Biochemist: The target is a PaaI family thioesterase from Betaproteobacteria, possibly one domain of it, and the binder is a nanobody, numbered sequentially.

Target: MSARPSPAPARWRSTVPLYIHLGFQLDALDDGRSQVRLKFQPHLGNSRGEVHGGSVAAIVDAAMSQAVRSLVDKALGVATMTMNLTYLAPARGEIVCKGTVIKRGRSVMFAEAEVFGEDGELACRASASYRILPKTVYDGKP

Starting nanobody: QVQLVESGGGLVQAEGSLRLSCLVSGDIENAVFIGWYRQAPGKQREFVARITSSGTTKYADSVRGRFTISKDNSKKTLYLQMGSLQPEDTAVYYCRLNFPRDYWGQGTQVTVSS

This is the structural model for those sequences.
Amino acid sequence: MSARPSPAPARWRSTVPLYIHLGFQLDALDDGRSQVRLKFQPHLGNSRGEVHGGSVAAIVDAAMSQAVRSLVDKALGVATMTMNLTYLAPARGEIVCKGTVIKRGRSVMFAEAEVFGEDGELACRASASYRILPKTVYDGKP
Amino acid sequence: QVQLVESGGGLVQAEGSLRLSCLVSGDIENAVFIGWYRQAPGKQREFVARITSSGTTKYADSVRGRFTISKDNSKKTLYLQMGSLQPEDTAVYYCRLNFPRDYWGQGTQVTVSS
């Protein structure tokens, strides 16, 4: 037995290949709140060496959708309906996104997010709505 | 549940100094920031200073150059070194942590006499 157990970190409510590919790290997920972190990577940046707006959009959706998933049965699906982002300042260095569910409807939930750069300044603010789907079953072939 | 306990307040003469401490029962390393706010009698609570997880600091214009914020992760303690204190610095000072939720301390009174 060569492997040693390590402390269990906060866990994603579902496995998402995009989050693994981008290198998102989950700092916290509980009771409709999330915090997701992304270290700076040049291939996720823009031509000025800042975090690309598309990369910001990805972490924003991850944080809000996972916050929503924390409040729903794991068997149900969560799908983004709308997402609105306001880019307030350049996102430099490691970014942290905090997601919060602000309204819980039966079939639709609403969330907000804030993205902070390494200087702790607010780089982006977002809001979104999510549809709660009936049981989702996929025939999982690539 | 995270708790924040401020200490170090008191009465001090104008131009004097005080050092505030905030002991945190939870994780401060993952917070976007941890900081100090203050509320003078009859006024709204206002920002004083904050420090991010990476160590970047920000100060309100009214305290820049006079106050220094710092933290000690191993002691889970946030500090505010206040110098060149003036009567307008009189307030209850609150510690705030935004991880995983917003938490506030009970406050510590700072009174600056002329």
């Amino acid at each position: 037995m060569s492997a040693r157990p390590s402390p269990a970190p906060a866990r994603w409510r579902s496995t998402v290949p995009l989050y693994i590919h981008l290198g998102f790290q989950l700092d916290a997920l509980d009771d409709g709140r999330s915090q997701v972190r992304l270290k700076f990577q040049p291939h996720l940046g823009n031509s000025r060496g800042e975090v690309h707006g598309g990369s910001v959009a990805a972490i924003v959706d991850a944080a809000m959708s996972q916050a929503v998933r924390s409040l729903v049965d794991k068997a149900l699906g969560v799908a983004t309906m709308t997402m609105n982002l306001t880019y307030l300042a350049p996102a430099r260095g490691e970014i942290v996104c905090k997601g919060t569910v602000i309204k819980r409807g039966r079939s639709v939930m609403f969330a907000e997010a804030e993205v902070f750069g390494e200087d702790g300044e607010l780089a982006c603010r977002a809001s979104a709505s999510y549809r709660i789907l009936p049981k989702t079953v996929y025939d999982g072939k690539p | 549940q995270v708790q924040l306990v401020e200490s170090g307040g008191g009465l001090v003469q104008a131009e004097g100094s005080l050092r505030l401490s905030c002991l945190v029962s939870g994780d401060i390393e993952n917070a976007v920031f941890i900081g100090w706010y203050r509320q003078a009698p009859g006024k709204q609570r206002e920002f004083v200073a904050r420090i991010t997880s990476s160590g970047t600091t920000k100060y309100a214009d009214s305290v820049r150059g006079r106050f220094t914020i710092s933290k000690d992760n191993s002691k889970k303690t946030l500090y505010l070194q206040m110098g060149s204190l003036q009567p307008e610095d009189t307030a209850v000072y609150y510690c705030r942590l935004n991880f995983p939720r917003d938490y506030w301390g009970q406050g510590t009174q700072v009174t600056v006499s002329s």

Where is the site?

Structural biologist: On strands carrying target D27, Q35, R37, V96, K98 and F116, and on nearby loops, including the acidic stretch from E118 to E121. Every structure and effect here comes from comparing predicted complexes, not from measurement.

Biochemist: In CDR2, binder R50 rests against target G120 and forms a salt bridge with E121. Is R50F expected to enhance or reduce affinity?

Structural biologist: Expected to reduce it. No reliable pose emerges, probably because phenylalanine cannot pair with the acidic E121.

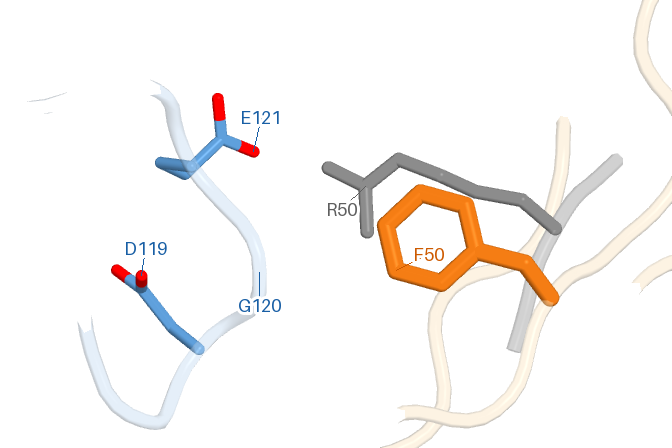
R50F near target D119, G120 and E121, with the old side chain gray, the new one orange and target residues blue. Here and below, any dashes link polar atoms that lie close in one sampled model; the text counts only contacts that most of the models share.

Biochemist: Binder V32, in CDR1, packs against target V96, K98 and F116. Your call on V32E: keep, cut or indifferent?

Structural biologist: Cut; predicted binding worsens, and the placement becomes uncertain. A carboxylate likely suits this largely nonpolar patch poorly, despite the lysine.

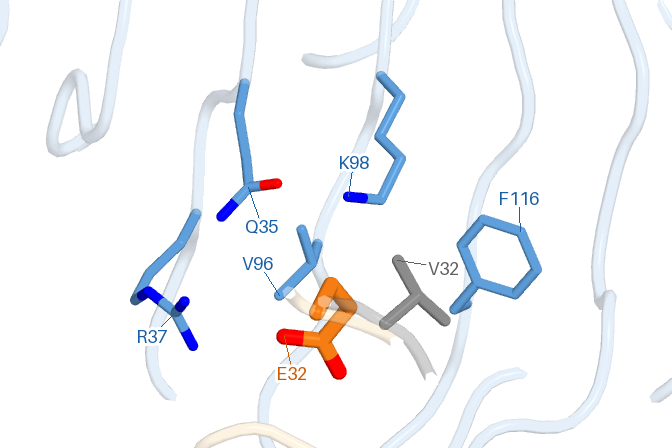
V32E with target Q35, R37, V96, K98 and F116.

Biochemist: R50A trims the arginine that reaches target E121. Is it predicted to bind weaker or stronger than the parent, our best design so far?

Structural biologist: Predicted weaker, with no dependable pose. A small residue fares poorly too, which points to the missing charge rather than crowding.

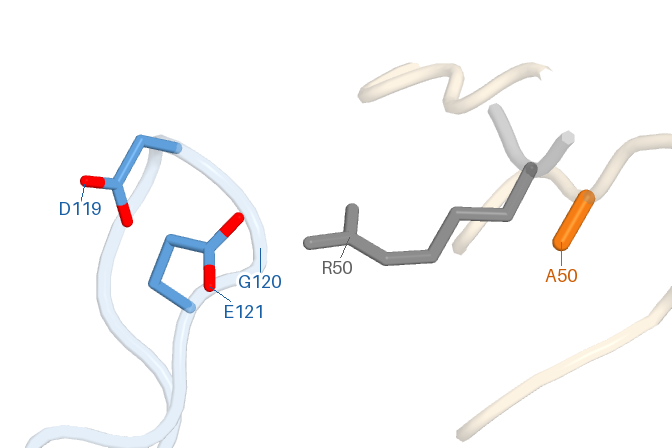
R50A with target D119, G120 and E121.

Biochemist: V32Q puts a neutral amide where valine meets target V96 and F116. Better or worse?

Structural biologist: Predicted worse than the parent, and the docking is unclear. Charge alone therefore seems not to explain V32E; both side chains are longer and more polar than valine.

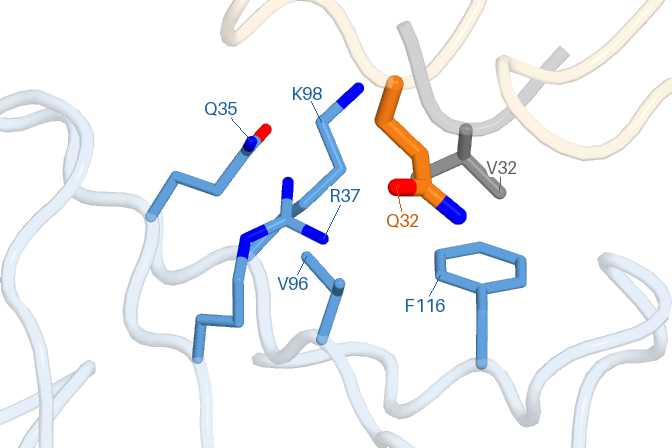
V32Q with target Q35, R37, V96, K98 and F116.

Biochemist: Binder K58, in CDR2, also lies against target E121 and forms a salt bridge with it. True or false: K58G strengthens predicted binding.

Structural biologist: False; modelled binding weakens, leaving no trustworthy pose. Glycine gives up the charge and may also loosen the strand.

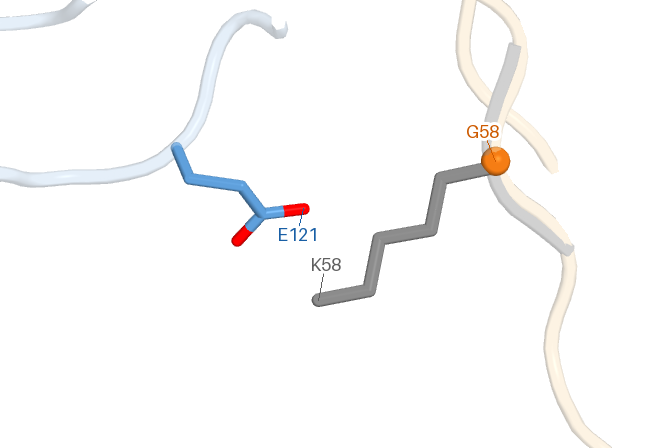
K58G laid onto the parent's pose, with target E121.

Biochemist: R50Y offers a hydroxyl where arginine meets target G120 and E121. Enhancing or reducing?

Structural biologist: Expected to be reducing, with the arrangement unresolved. A hydrogen-bond donor apparently cannot stand in for the positive charge, which alanine and phenylalanine also lack.

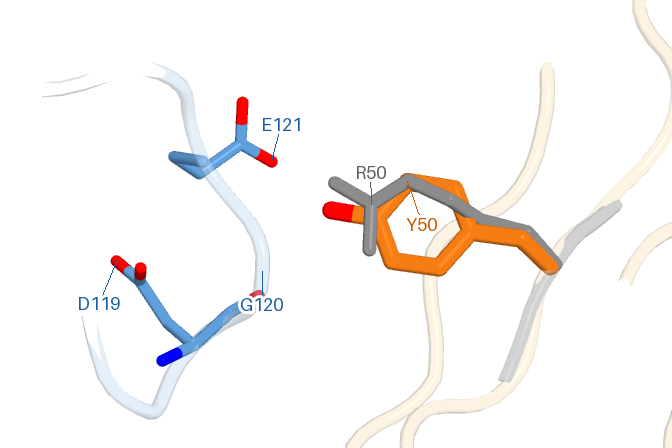
R50Y laid onto the parent's pose, with target D119, G120 and E121.

Biochemist: In CDR3, the backbone of binder N98 hydrogen-bonds to target K98. Keep or cut N98M?

Structural biologist: Cut; computed binding worsens, and no convincing complex forms. Methionine retains the backbone atoms, so that contact doesn't explain the loss.

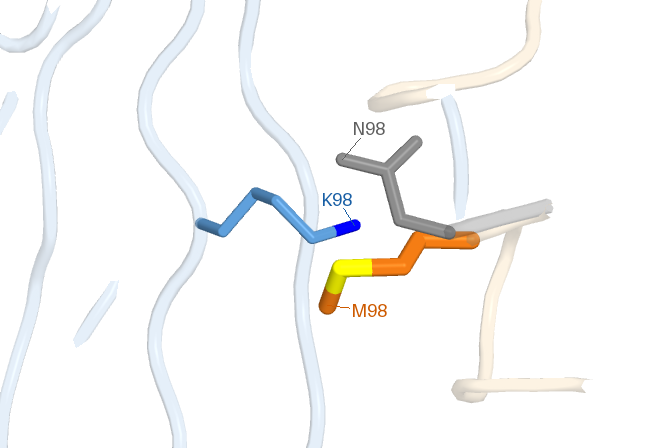
N98M laid onto the parent's pose, with target K98.

Biochemist: Binder R101, in CDR3, pairs with target D31 but lies against the like-charged R33. Is R101E expected to bind weaker or stronger?

Structural biologist: Expected to be weaker, and its position is in doubt. Glutamate might suit target R33, but it forfeits the salt bridge and would face D30 and D31.

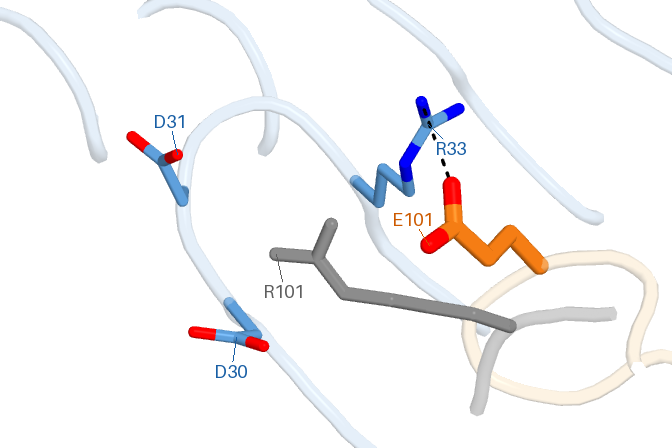
R101E with target D30, D31 and R33.

Biochemist: N98K puts a lysine on the backbone that bonds to target K98. Better or worse than the parent?

Structural biologist: Worse in the prediction, with no settled pose. The lysines might repel, though that cannot account for methionine.

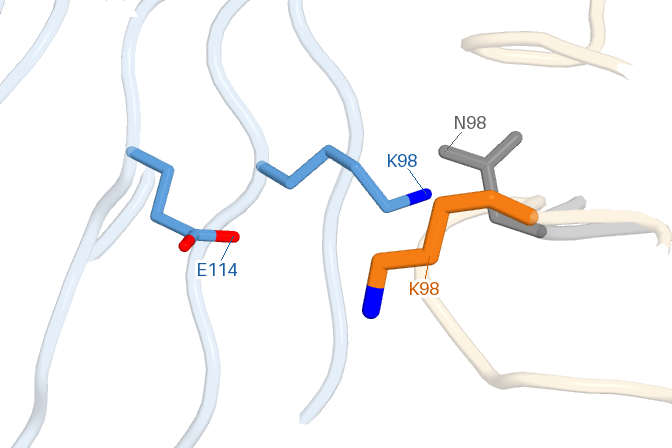
N98K laid onto the parent's pose, with target K98 and E114.

Biochemist: True or false: V32F, enlarging the side chain against target V96, K98 and F116, strengthens modelled binding.

Structural biologist: False; predicted binding weakens and the fit is uncertain. Being nonpolar seems insufficient, and the ring may be too bulky.

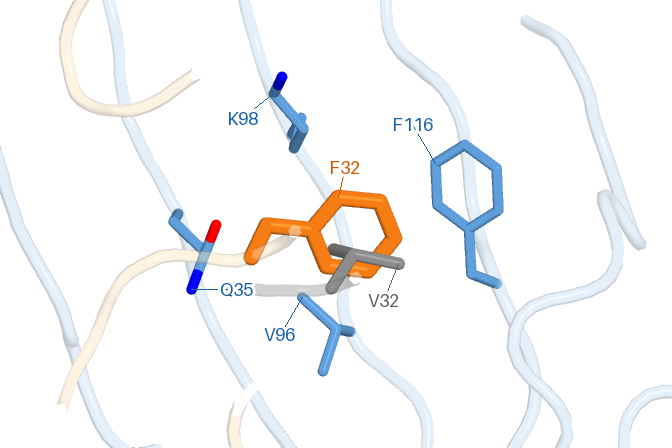
V32F with target Q35, V96, K98 and F116.

Biochemist: N98L stays near asparagine's size at the backbone contact with target K98. Enhancing or reducing?

Structural biologist: Expected to be reducing, without a credible pose. All three replacements lack the short polar amide, which may shape CDR3 or favor the neighboring target lysine.

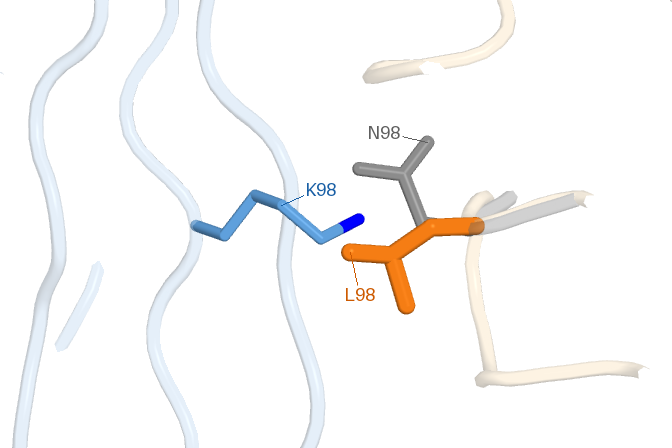
N98L laid onto the parent's pose, with target K98.

Biochemist: Binder N30, in CDR1, hydrogen-bonds through its backbone to target Q35 and R37. Your call on N30D?

Structural biologist: Cut; modelled binding worsens, and the nanobody has no clear placement. The backbone bonds don't explain that, but nearby target D27 may repel the new charge.

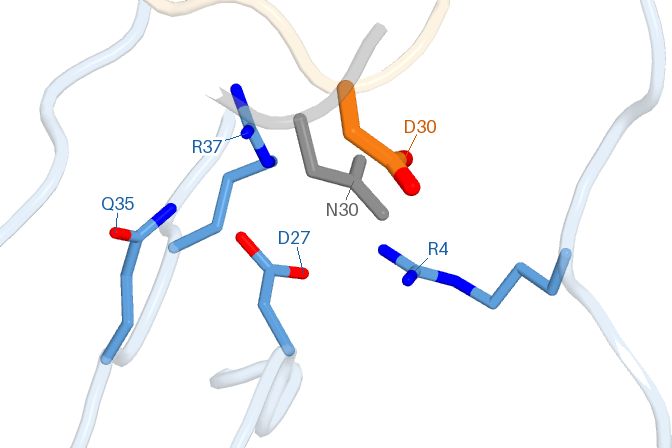
N30D with target R4, D27, Q35 and R37.

Biochemist: R101G removes the side chain touching target D31 and R33. Is predicted binding weaker or stronger?

Structural biologist: Computed to be weaker, with an unreliable pose. As with glutamate, losing the salt bridge seems to outweigh any relief from target R33.

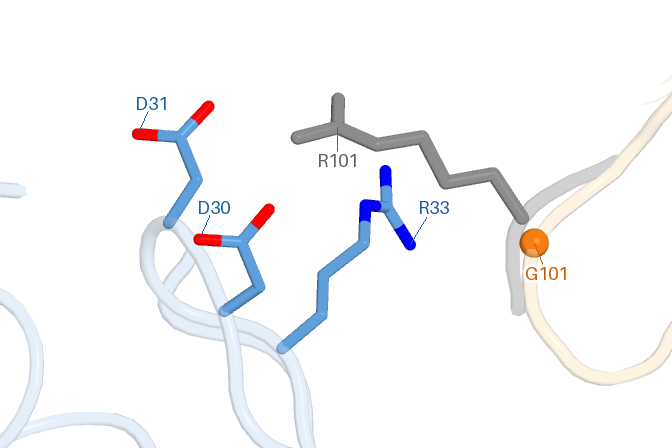
R101G laid onto the parent's pose, with target D30, D31 and R33.

Biochemist: V32T preserves valine's branched shape against target V96, K98 and F116. Better or worse?

Structural biologist: Predicted worse, again with no firm pose. Even exchanging a methyl for a hydroxyl is unfavorable, suggesting this spot needs something both compact and nonpolar.

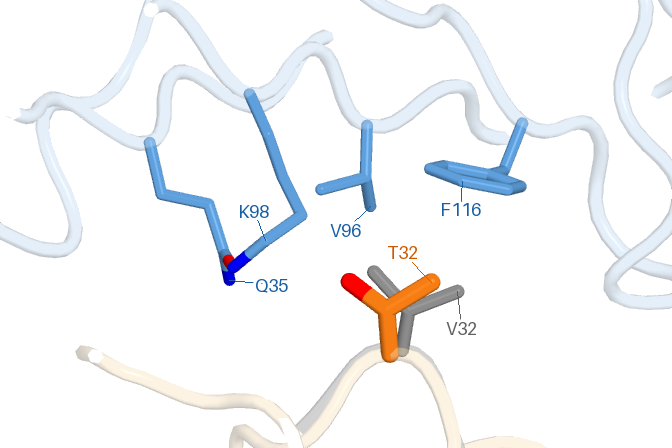
V32T laid onto the parent's pose, with target Q35, V96, K98 and F116.

Biochemist: Binder P100, in CDR3, only grazes target A28 and K98. True or false: P100L strengthens computed binding.

Structural biologist: True; predicted binding improves greatly, and this becomes the parent. L100 nestles against target A28, R33 and S34, and its backbone hydrogen-bonds to Q35. Leucine probably fills unused space, while removing proline's ring frees a backbone NH and lets the loop adjust. Elsewhere, binder T52 now touches target D119 and binder N98 gains a side-chain hydrogen bond to target K98, though binder K58 loses its packing against target E121.

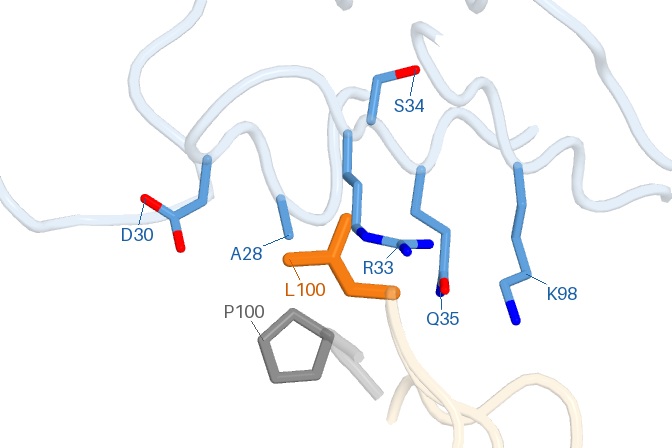
P100L with target A28, D30, R33, S34, Q35 and K98.

Biochemist: Binder T56, in CDR2, rests on target D119. On the new parent, is T56I expected to be enhancing or reducing?

Structural biologist: Expected to be enhancing, so it stays. I56 contacts target E118 as well as D119. Even acidic residues offer carbon surfaces, and the larger isoleucine probably covers more of them.

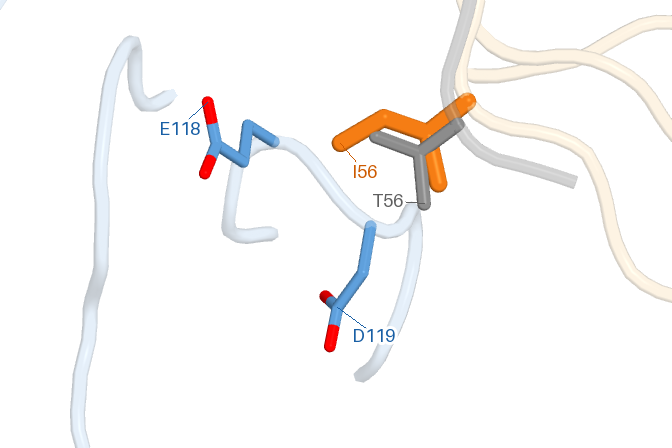
T56I with target E118 and D119.

Biochemist: Which design comes out best over all the rounds?

Structural biologist: P100L/T56I, predicted to bind far better than the start, with moderate confidence in its interface.

Final nanobody: QVQLVESGGGLVQAEGSLRLSCLVSGDIENAVFIGWYRQAPGKQREFVARITSSGITKYADSVRGRFTISKDNSKKTLYLQMGSLQPEDTAVYYCRLNFLRDYWGQGTQVTVSS

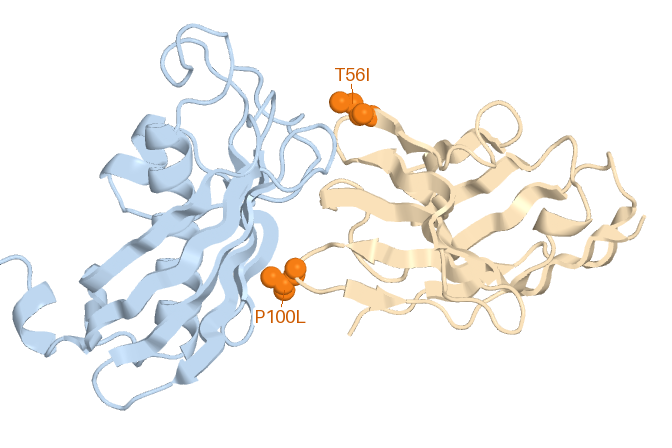
The final complex, with the target pale blue, the binder pale orange and the side chains changed by P100L/T56I as orange spheres.

Biochemist: So what does this target want from a binder?

Structural biologist: The predictions favor positive charges at binder 50 and 58 for target E121, and arginine at 101, which pairs with target D30 rather than D31 in the final model. They favor compact, nonpolar valine at binder 32 against target V96 and F116, and asparagine at binder 30 and 98, beside target R37 and K98 respectively.

The gains come from larger aliphatic side chains: chiefly leucine at binder 100, against target A28, R33 and S34, then isoleucine at 56 on the acidic loop. Binder F99 packs against target D27, A28 and Q35, while binder T52 and S53 hydrogen-bond to the target's E118 backbone and R37 respectively, but no swap tests those positions.

Avoid removing the positive charges, adding polarity or bulk at binder 32, putting an acid at 30, or placing methionine, lysine or leucine at 98. Those swaps leave no clear pose, so their explanations remain inferences, and all come from the starting design, before P100L.